Side-chain replacements in a minibinder designed against TsaE

The target was the tRNA threonylcarbamoyladenosine biosynthesis protein TsaE.

Target sequence: MSSRVVAGTDEMEALGRELGAQLRAGDLVVLTGPLGAGKTTLTRGIGEALGVRGPITSPTFVLARTHPALGGGPDLVHVDAYRLGNALELDDLDIDYDTSVVVAEWGHGLIESESSSGSWLEVVIARPEGAGDDFDPSDAPEEPRTVTITGFGPRWKDAFDE

Starting binder sequence: QRRRLTEEEREEIREAVRVQAERFNRLGGEDIDLRLFWEMMSDDFTAEDLRSENFAELLERRAEEMAEDARRYRRLRERRRARQ

All structures and binding effects described here were predicted by computation, and none was measured.

(1) The first mutant combined R35A and R62L. Binder Arg35, in helix 2, had rested against target Phe135, while Arg62, in helix 4, had hydrogen-bonded to the backbone of target Ser58. The mutant was a poorer predicted binder than the starting design, which remained the incumbent. It could not be placed reliably on the target, and either lost arginine may have been responsible.

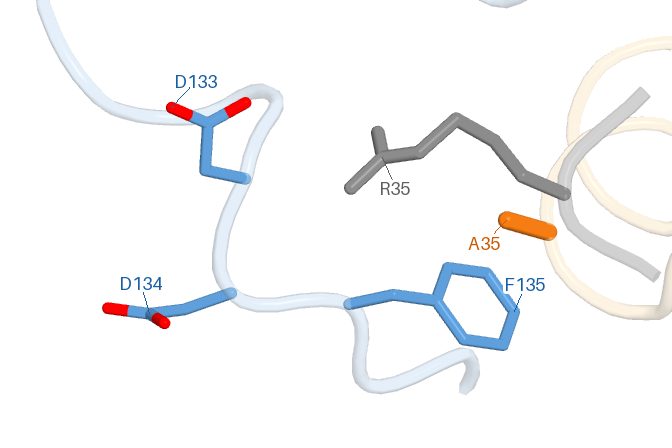
R35A is shown near target Asp133, Asp134 and Phe135, with the old side chain gray, the new one orange and target residues blue. Only one of the repeated predictions is pictured each time, with dashes for its possible hydrogen bonds; the text goes by what most predictions agree on, which may be fewer bonds.

(2) R35V was paired with A70I, in helix 4, where the alanine had touched target Phe61. Predicted affinity fell, and the binding mode was uncertain. Valine may have been too short to reach target Phe135, or isoleucine too bulky beside Phe61.

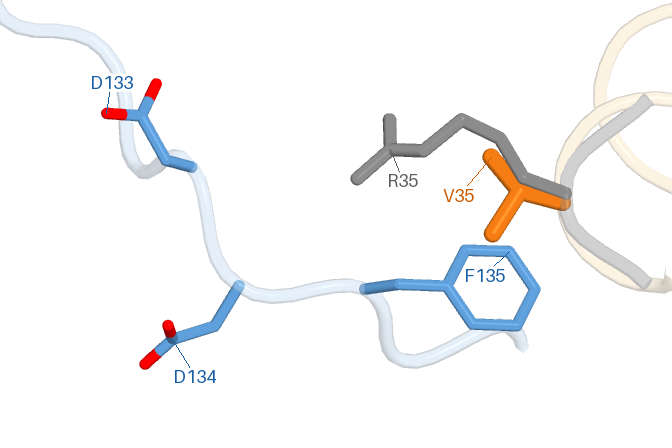
R35V is shown near target Asp133, Asp134 and Phe135.

(3) D43L replaced a helix 2 aspartate that had hydrogen-bonded to the backbone of target Gly38, Lys39 and Thr40. It was predicted to impair binding, and no dependable complex emerged. This stretch of backbone probably offered amide groups to the carboxylate, whose role as acceptor a leucine side chain could not fill.

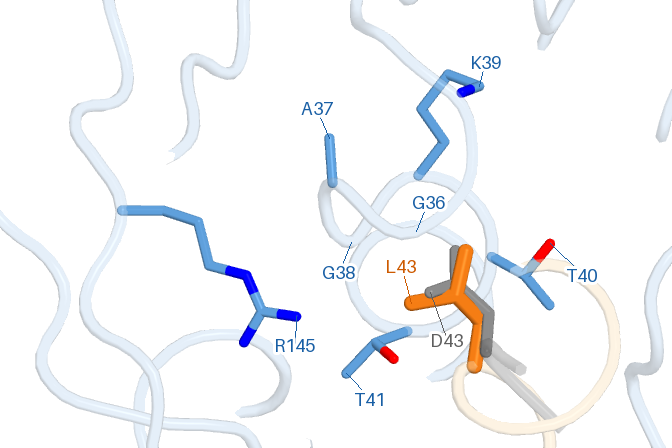
D43L is shown with target residues Gly36 to Thr41.

(4) W38F and M40P both altered helix 2, where Trp38 had lain against target Phe135 and Pro137, and Met40 against target Phe61. The pair was expected to reduce affinity greatly, and left the binder's placement unresolved. Proline may have distorted the helix, although the smaller aromatic ring could also have contributed.

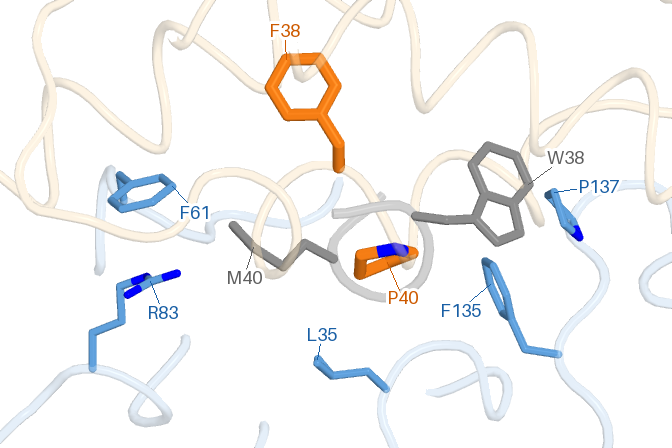
M40P and W38F are overlaid on the incumbent's pose, near target Phe61, Phe135 and Pro137.

(5) E39L replaced a helix 2 glutamate that had touched target Leu35 and shared a backbone hydrogen bond with target Gly36. Predicted affinity rose, making this mutant the incumbent. The leucine kept the Leu35 contact without that hydrogen bond, and probably suited a nonpolar neighbor better than a charged group had. Elsewhere, binder Ile13, Asp43 and Leu50 gained contacts with target Pro137, Thr41 and Pro141, respectively, while binder Phe24 left target Phe61.

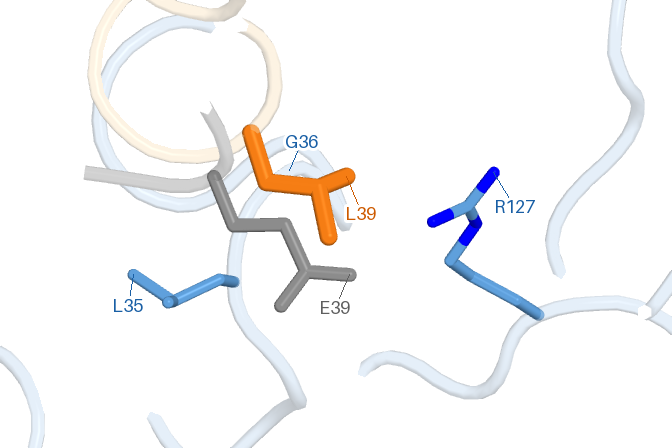
E39L is shown with target Leu35, Gly36 and Arg127.

(6) R10K accompanied D69E. Arg10, in binder helix 1, had formed salt bridges with target Asp136 and Asp139 and a hydrogen bond with Ser138; Asp69, in binder helix 4, had touched target Val62 and paired with Arg65. The mutant was a better predicted binder, and both replacements were carried forward. Lys10 only rested against Ser138, Glu69 kept both partners, and binder Asp44 gained packing against target Ser58. The longer glutamate may have reached Arg65 more comfortably, but the contacts did not clearly explain the gain.

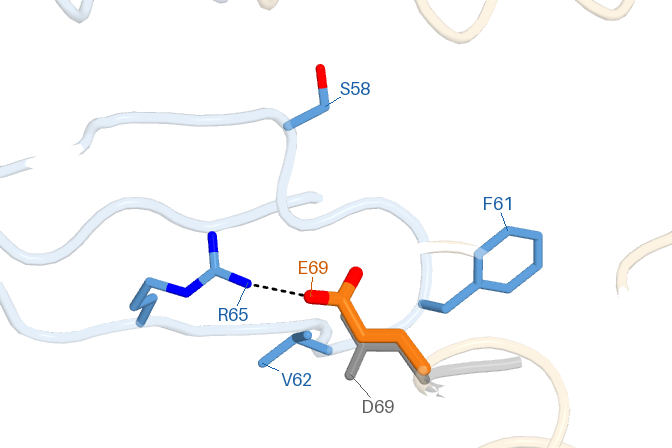
D69E is shown with target Val62 and Arg65.

(7) D44S shortened a helix 2 residue that had lain against target Thr57 and Ser58, hydrogen-bonding to the latter's backbone and side chain. Predicted affinity fell sharply. Serine only grazed these residues and target Arg44, and new contacts elsewhere did not compensate, suggesting that the site depended on the carboxylate's hydrogen bonds.

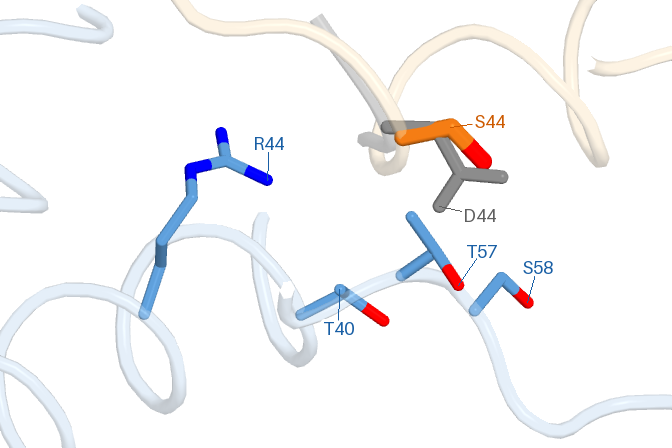
D44S is shown with target Arg44, Thr57 and Ser58.

(8) D44E lengthened the same aspartate, while E30R reversed the charge of a binder loop residue touching target Phe61. Together they were predicted to be harmful. Arg30 found no lasting partner, and Glu44 bonded to the backbone of target Ser58 but no longer to its side chain. Either loss could have accounted for the result.

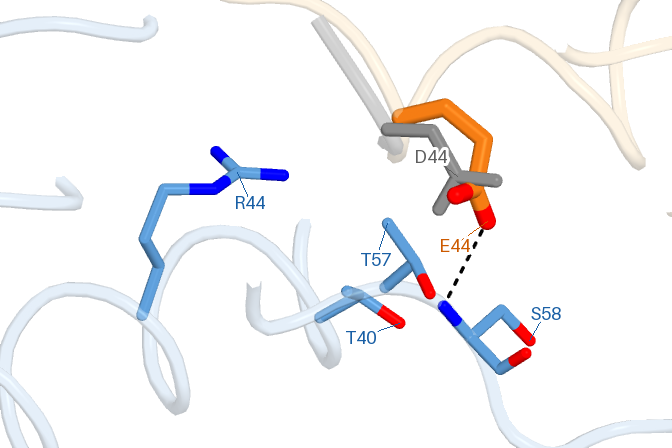
D44E is shown with target Arg44, Thr57 and Ser58.

(9) I13L and M66R changed a helix 1 contact with target Pro137 and Ser138 and a helix 4 contact with target Phe61, respectively. The mutant was a far poorer predicted binder, with no trustworthy bound arrangement. Placing a charge in the nonpolar packing around Phe61 was a plausible cause, though I13L could not be excluded.

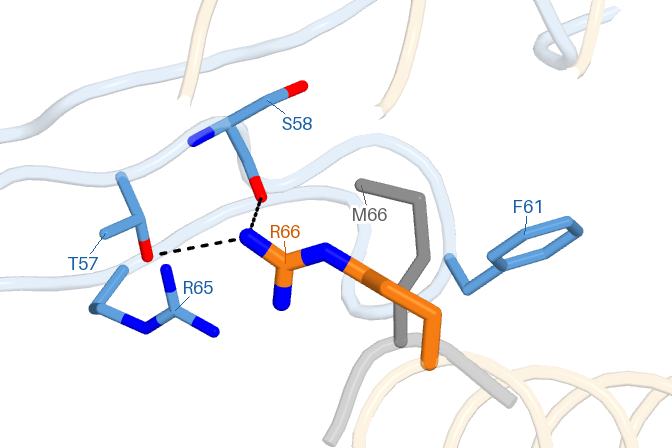
M66R is shown with target Phe61 and Arg65.

(10) E69P replaced the glutamate that had engaged target Val62 and Arg65. It was predicted to impair binding severely, and its contacts could not be assigned. Proline, lacking both a charge and an amide hydrogen, probably removed the salt bridge and disrupted binder helix 4.

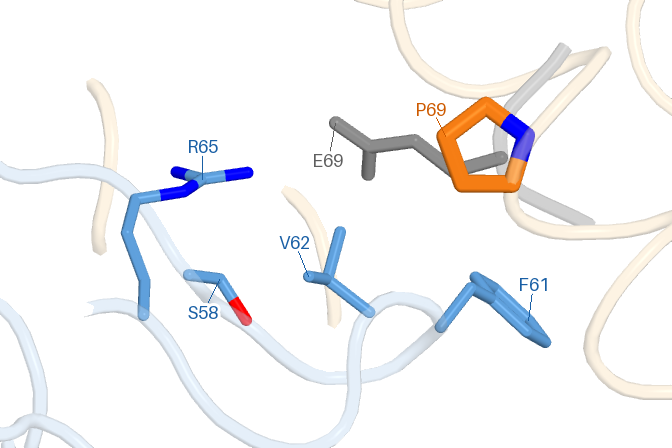
E69P is shown with target Val62 and Arg65.

(11) V17E, at a helix 1 valine touching target Pro137, was combined with D43L, at the aspartate bonded to target Gly38 through Thr40. Predicted affinity fell steeply, and no convincing complex was obtained. A charge beside the nonpolar proline may have compounded the loss of the aspartate.

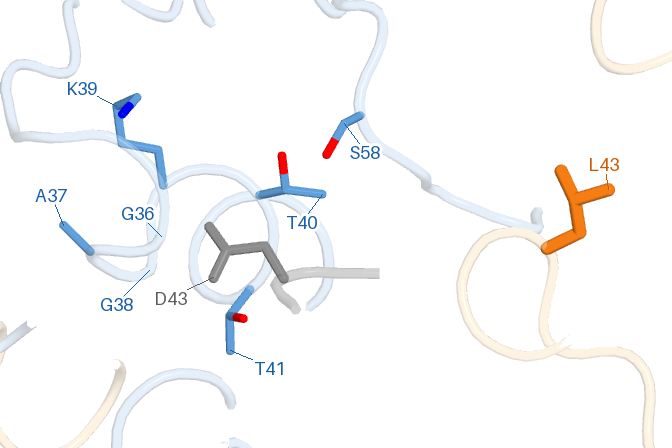
D43L is overlaid on the incumbent's pose, beside target Gly36 to Thr41.

(12) D43E lengthened that aspartate, and E69D shortened the partner of target Val62 and Arg65. The combination was expected to reduce affinity. Binder Glu43 extended its hydrogen bonding to the backbone of target Ala37 and Thr41, but binder Asp69 lacked the salt bridge and Asp44 lost its bond to the side chain of target Ser58. These losses may have outweighed the added bonds.

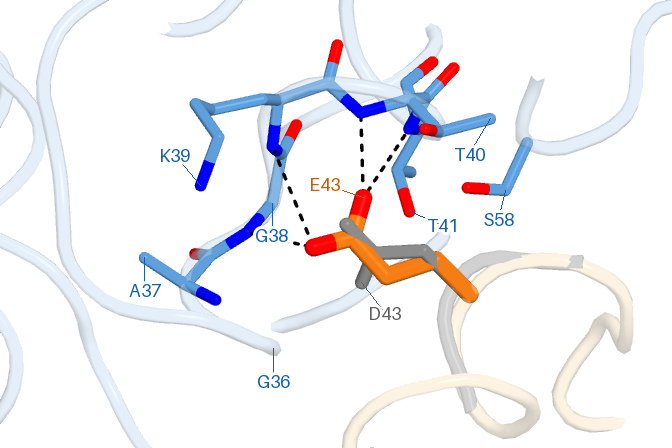
D43E is shown with target Gly36 to Thr41 and Ser58.

(13) R4P altered a binder loop residue without a stable target contact, and S42I a helix 2 serine that had only brushed target Gly36. The pair was predicted to improve binding, and the mutant became the incumbent. Ile42 nestled against target Gly36, Ala140 and Pro141, whereas Pro4 remained unengaged. Among other shifts, binder Trp38 gained a hydrogen bond to the backbone of target Pro137, and Asp43 lost one to target Thr40. Filling a nonpolar gap was the likelier explanation, although neither replacement was tested alone.

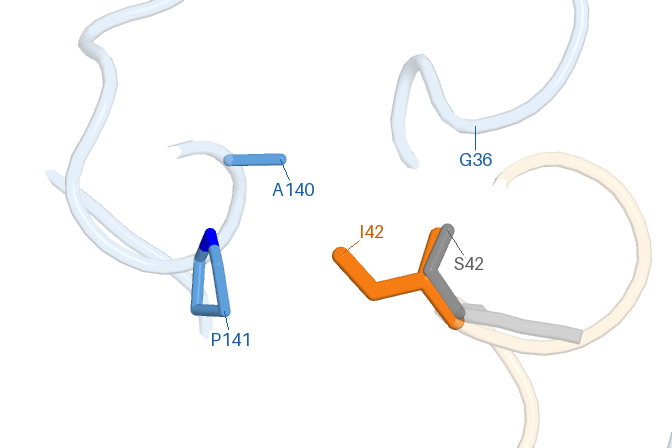
S42I is shown with target Gly36, Ala140 and Pro141.

(14) W38Y replaced the tryptophan against target Phe135 and Pro137, and L50F a helix 3 leucine against target Pro141. The result was a poorer predicted binder. Both new residues kept their partners, and Tyr38 also reached target Ala140, so the contacts left the decline unexplained.

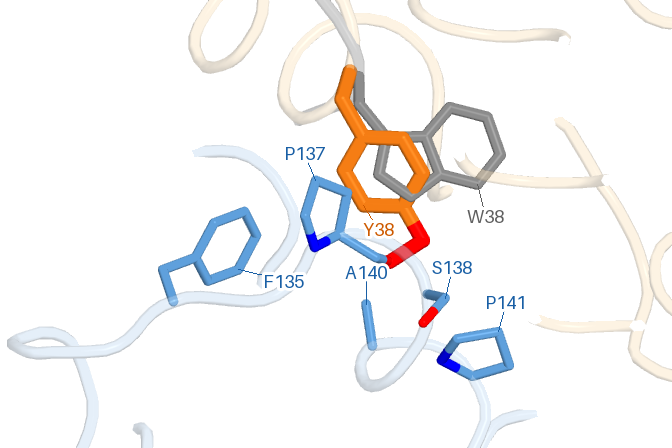
W38Y is shown with target Phe135, Pro137 and Ala140.

(15) L36E introduced a charge in helix 2, where the leucine had made only glancing contact with target Leu35. It was predicted to be harmless but was not retained. Glutamate was equally peripheral, which probably explained the tolerance.

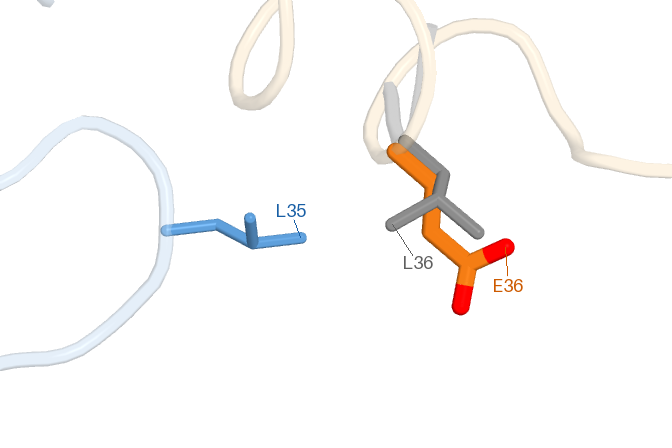
L36E is shown with target Leu35.

(16) Q1M, at the binder's unengaged amino terminus, accompanied D43L, at the aspartate bonded to the backbone of target Gly38 and Lys39. The pair was predicted to be very harmful, and the bound orientation was undetermined. Given mutant 3, loss of the carboxylate was the more probable cause.

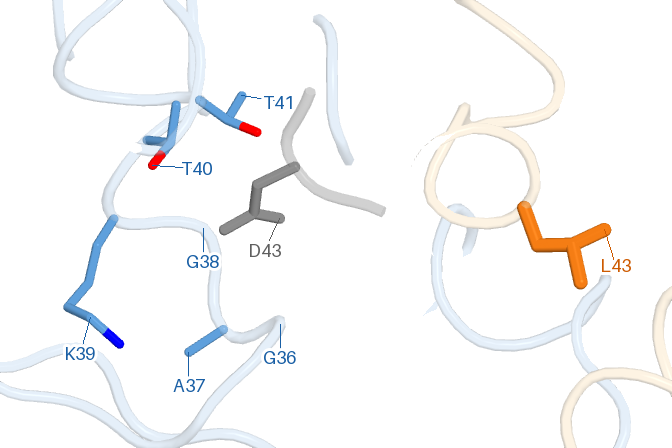
D43L is overlaid on the incumbent's pose, with target Gly36 to Thr41.

(17) K10R restored arginine where lysine had touched target Ser138, and L36E again replaced the leucine skirting target Leu35. Predicted affinity was essentially unchanged, and the incumbent stood. Binder Arg10 regained its salt bridges to target Asp136 and Asp139, while Glu36 stayed marginal. Since L36E alone had been neutral, these bridges apparently added little, perhaps because water competed for the charges.

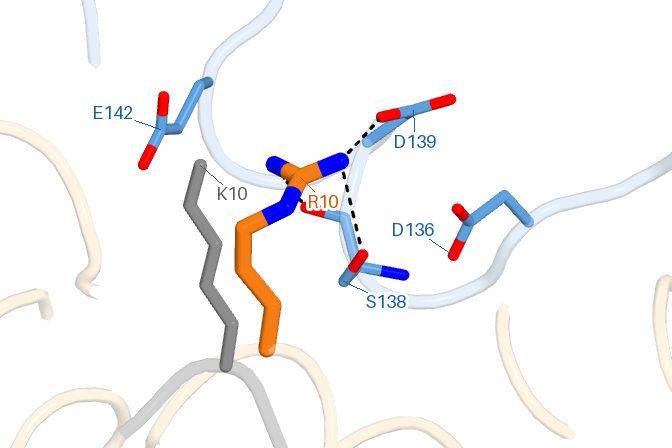
K10R is shown with target Asp136, Ser138 and Asp139.

(18) L34A trimmed a helix 2 leucine that had leaned on target Phe135. The mutant was a comparable predicted binder and was not adopted. Alanine scarcely reached Phe135, but binder Arg35 and Trp38 may have covered that ring sufficiently.

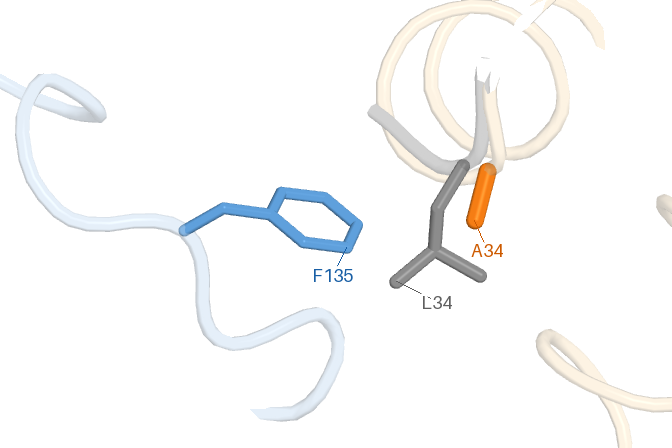
L34A is shown with target Phe135.

The best design was mutant 13, which carried R4P, R10K, E39L, S42I and D69E. It was a far better predicted binder than the starting design, and its interface was modelled with confidence.

Final binder sequence: QRRPLTEEEKEEIREAVRVQAERFNRLGGEDIDLRLFWLMMIDDFTAEDLRSENFAELLERRAEEMAEEARRYRRLRERRRARQ

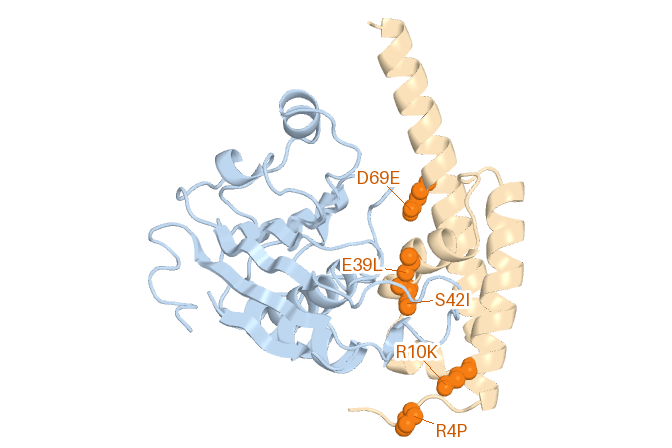
The final complex is shown with the target pale blue, the binder pale orange and side chains differing from the start as orange spheres.

Overall, the predictions favored aspartates at binder positions 43 and 44, the first against the target backbone around Gly38 and the second against target Ser58. Nearby they favored nonpolar packing, most directly leucine at position 39 against target Leu35. Evidence from paired replacements also supported isoleucine at 42 against target Ala140 and Pro141, tryptophan at 38 against target Phe135 and Pro137, and retention of binder Met40, Met66 and Ala70 around target Phe61. Glutamate appeared to suit position 69, opposite target Arg65, whereas positions 10, 34 and 36 tolerated the alternatives tried.

The predictions disfavored leucine at 43, serine at 44 and proline within the contacting helices. Less certainly, they argued against lengthening either aspartate, removing binder Arg35, or placing charges at nonpolar positions 17 and 66. Additional hydrogen bonds or salt bridges did not by themselves ensure higher predicted affinity.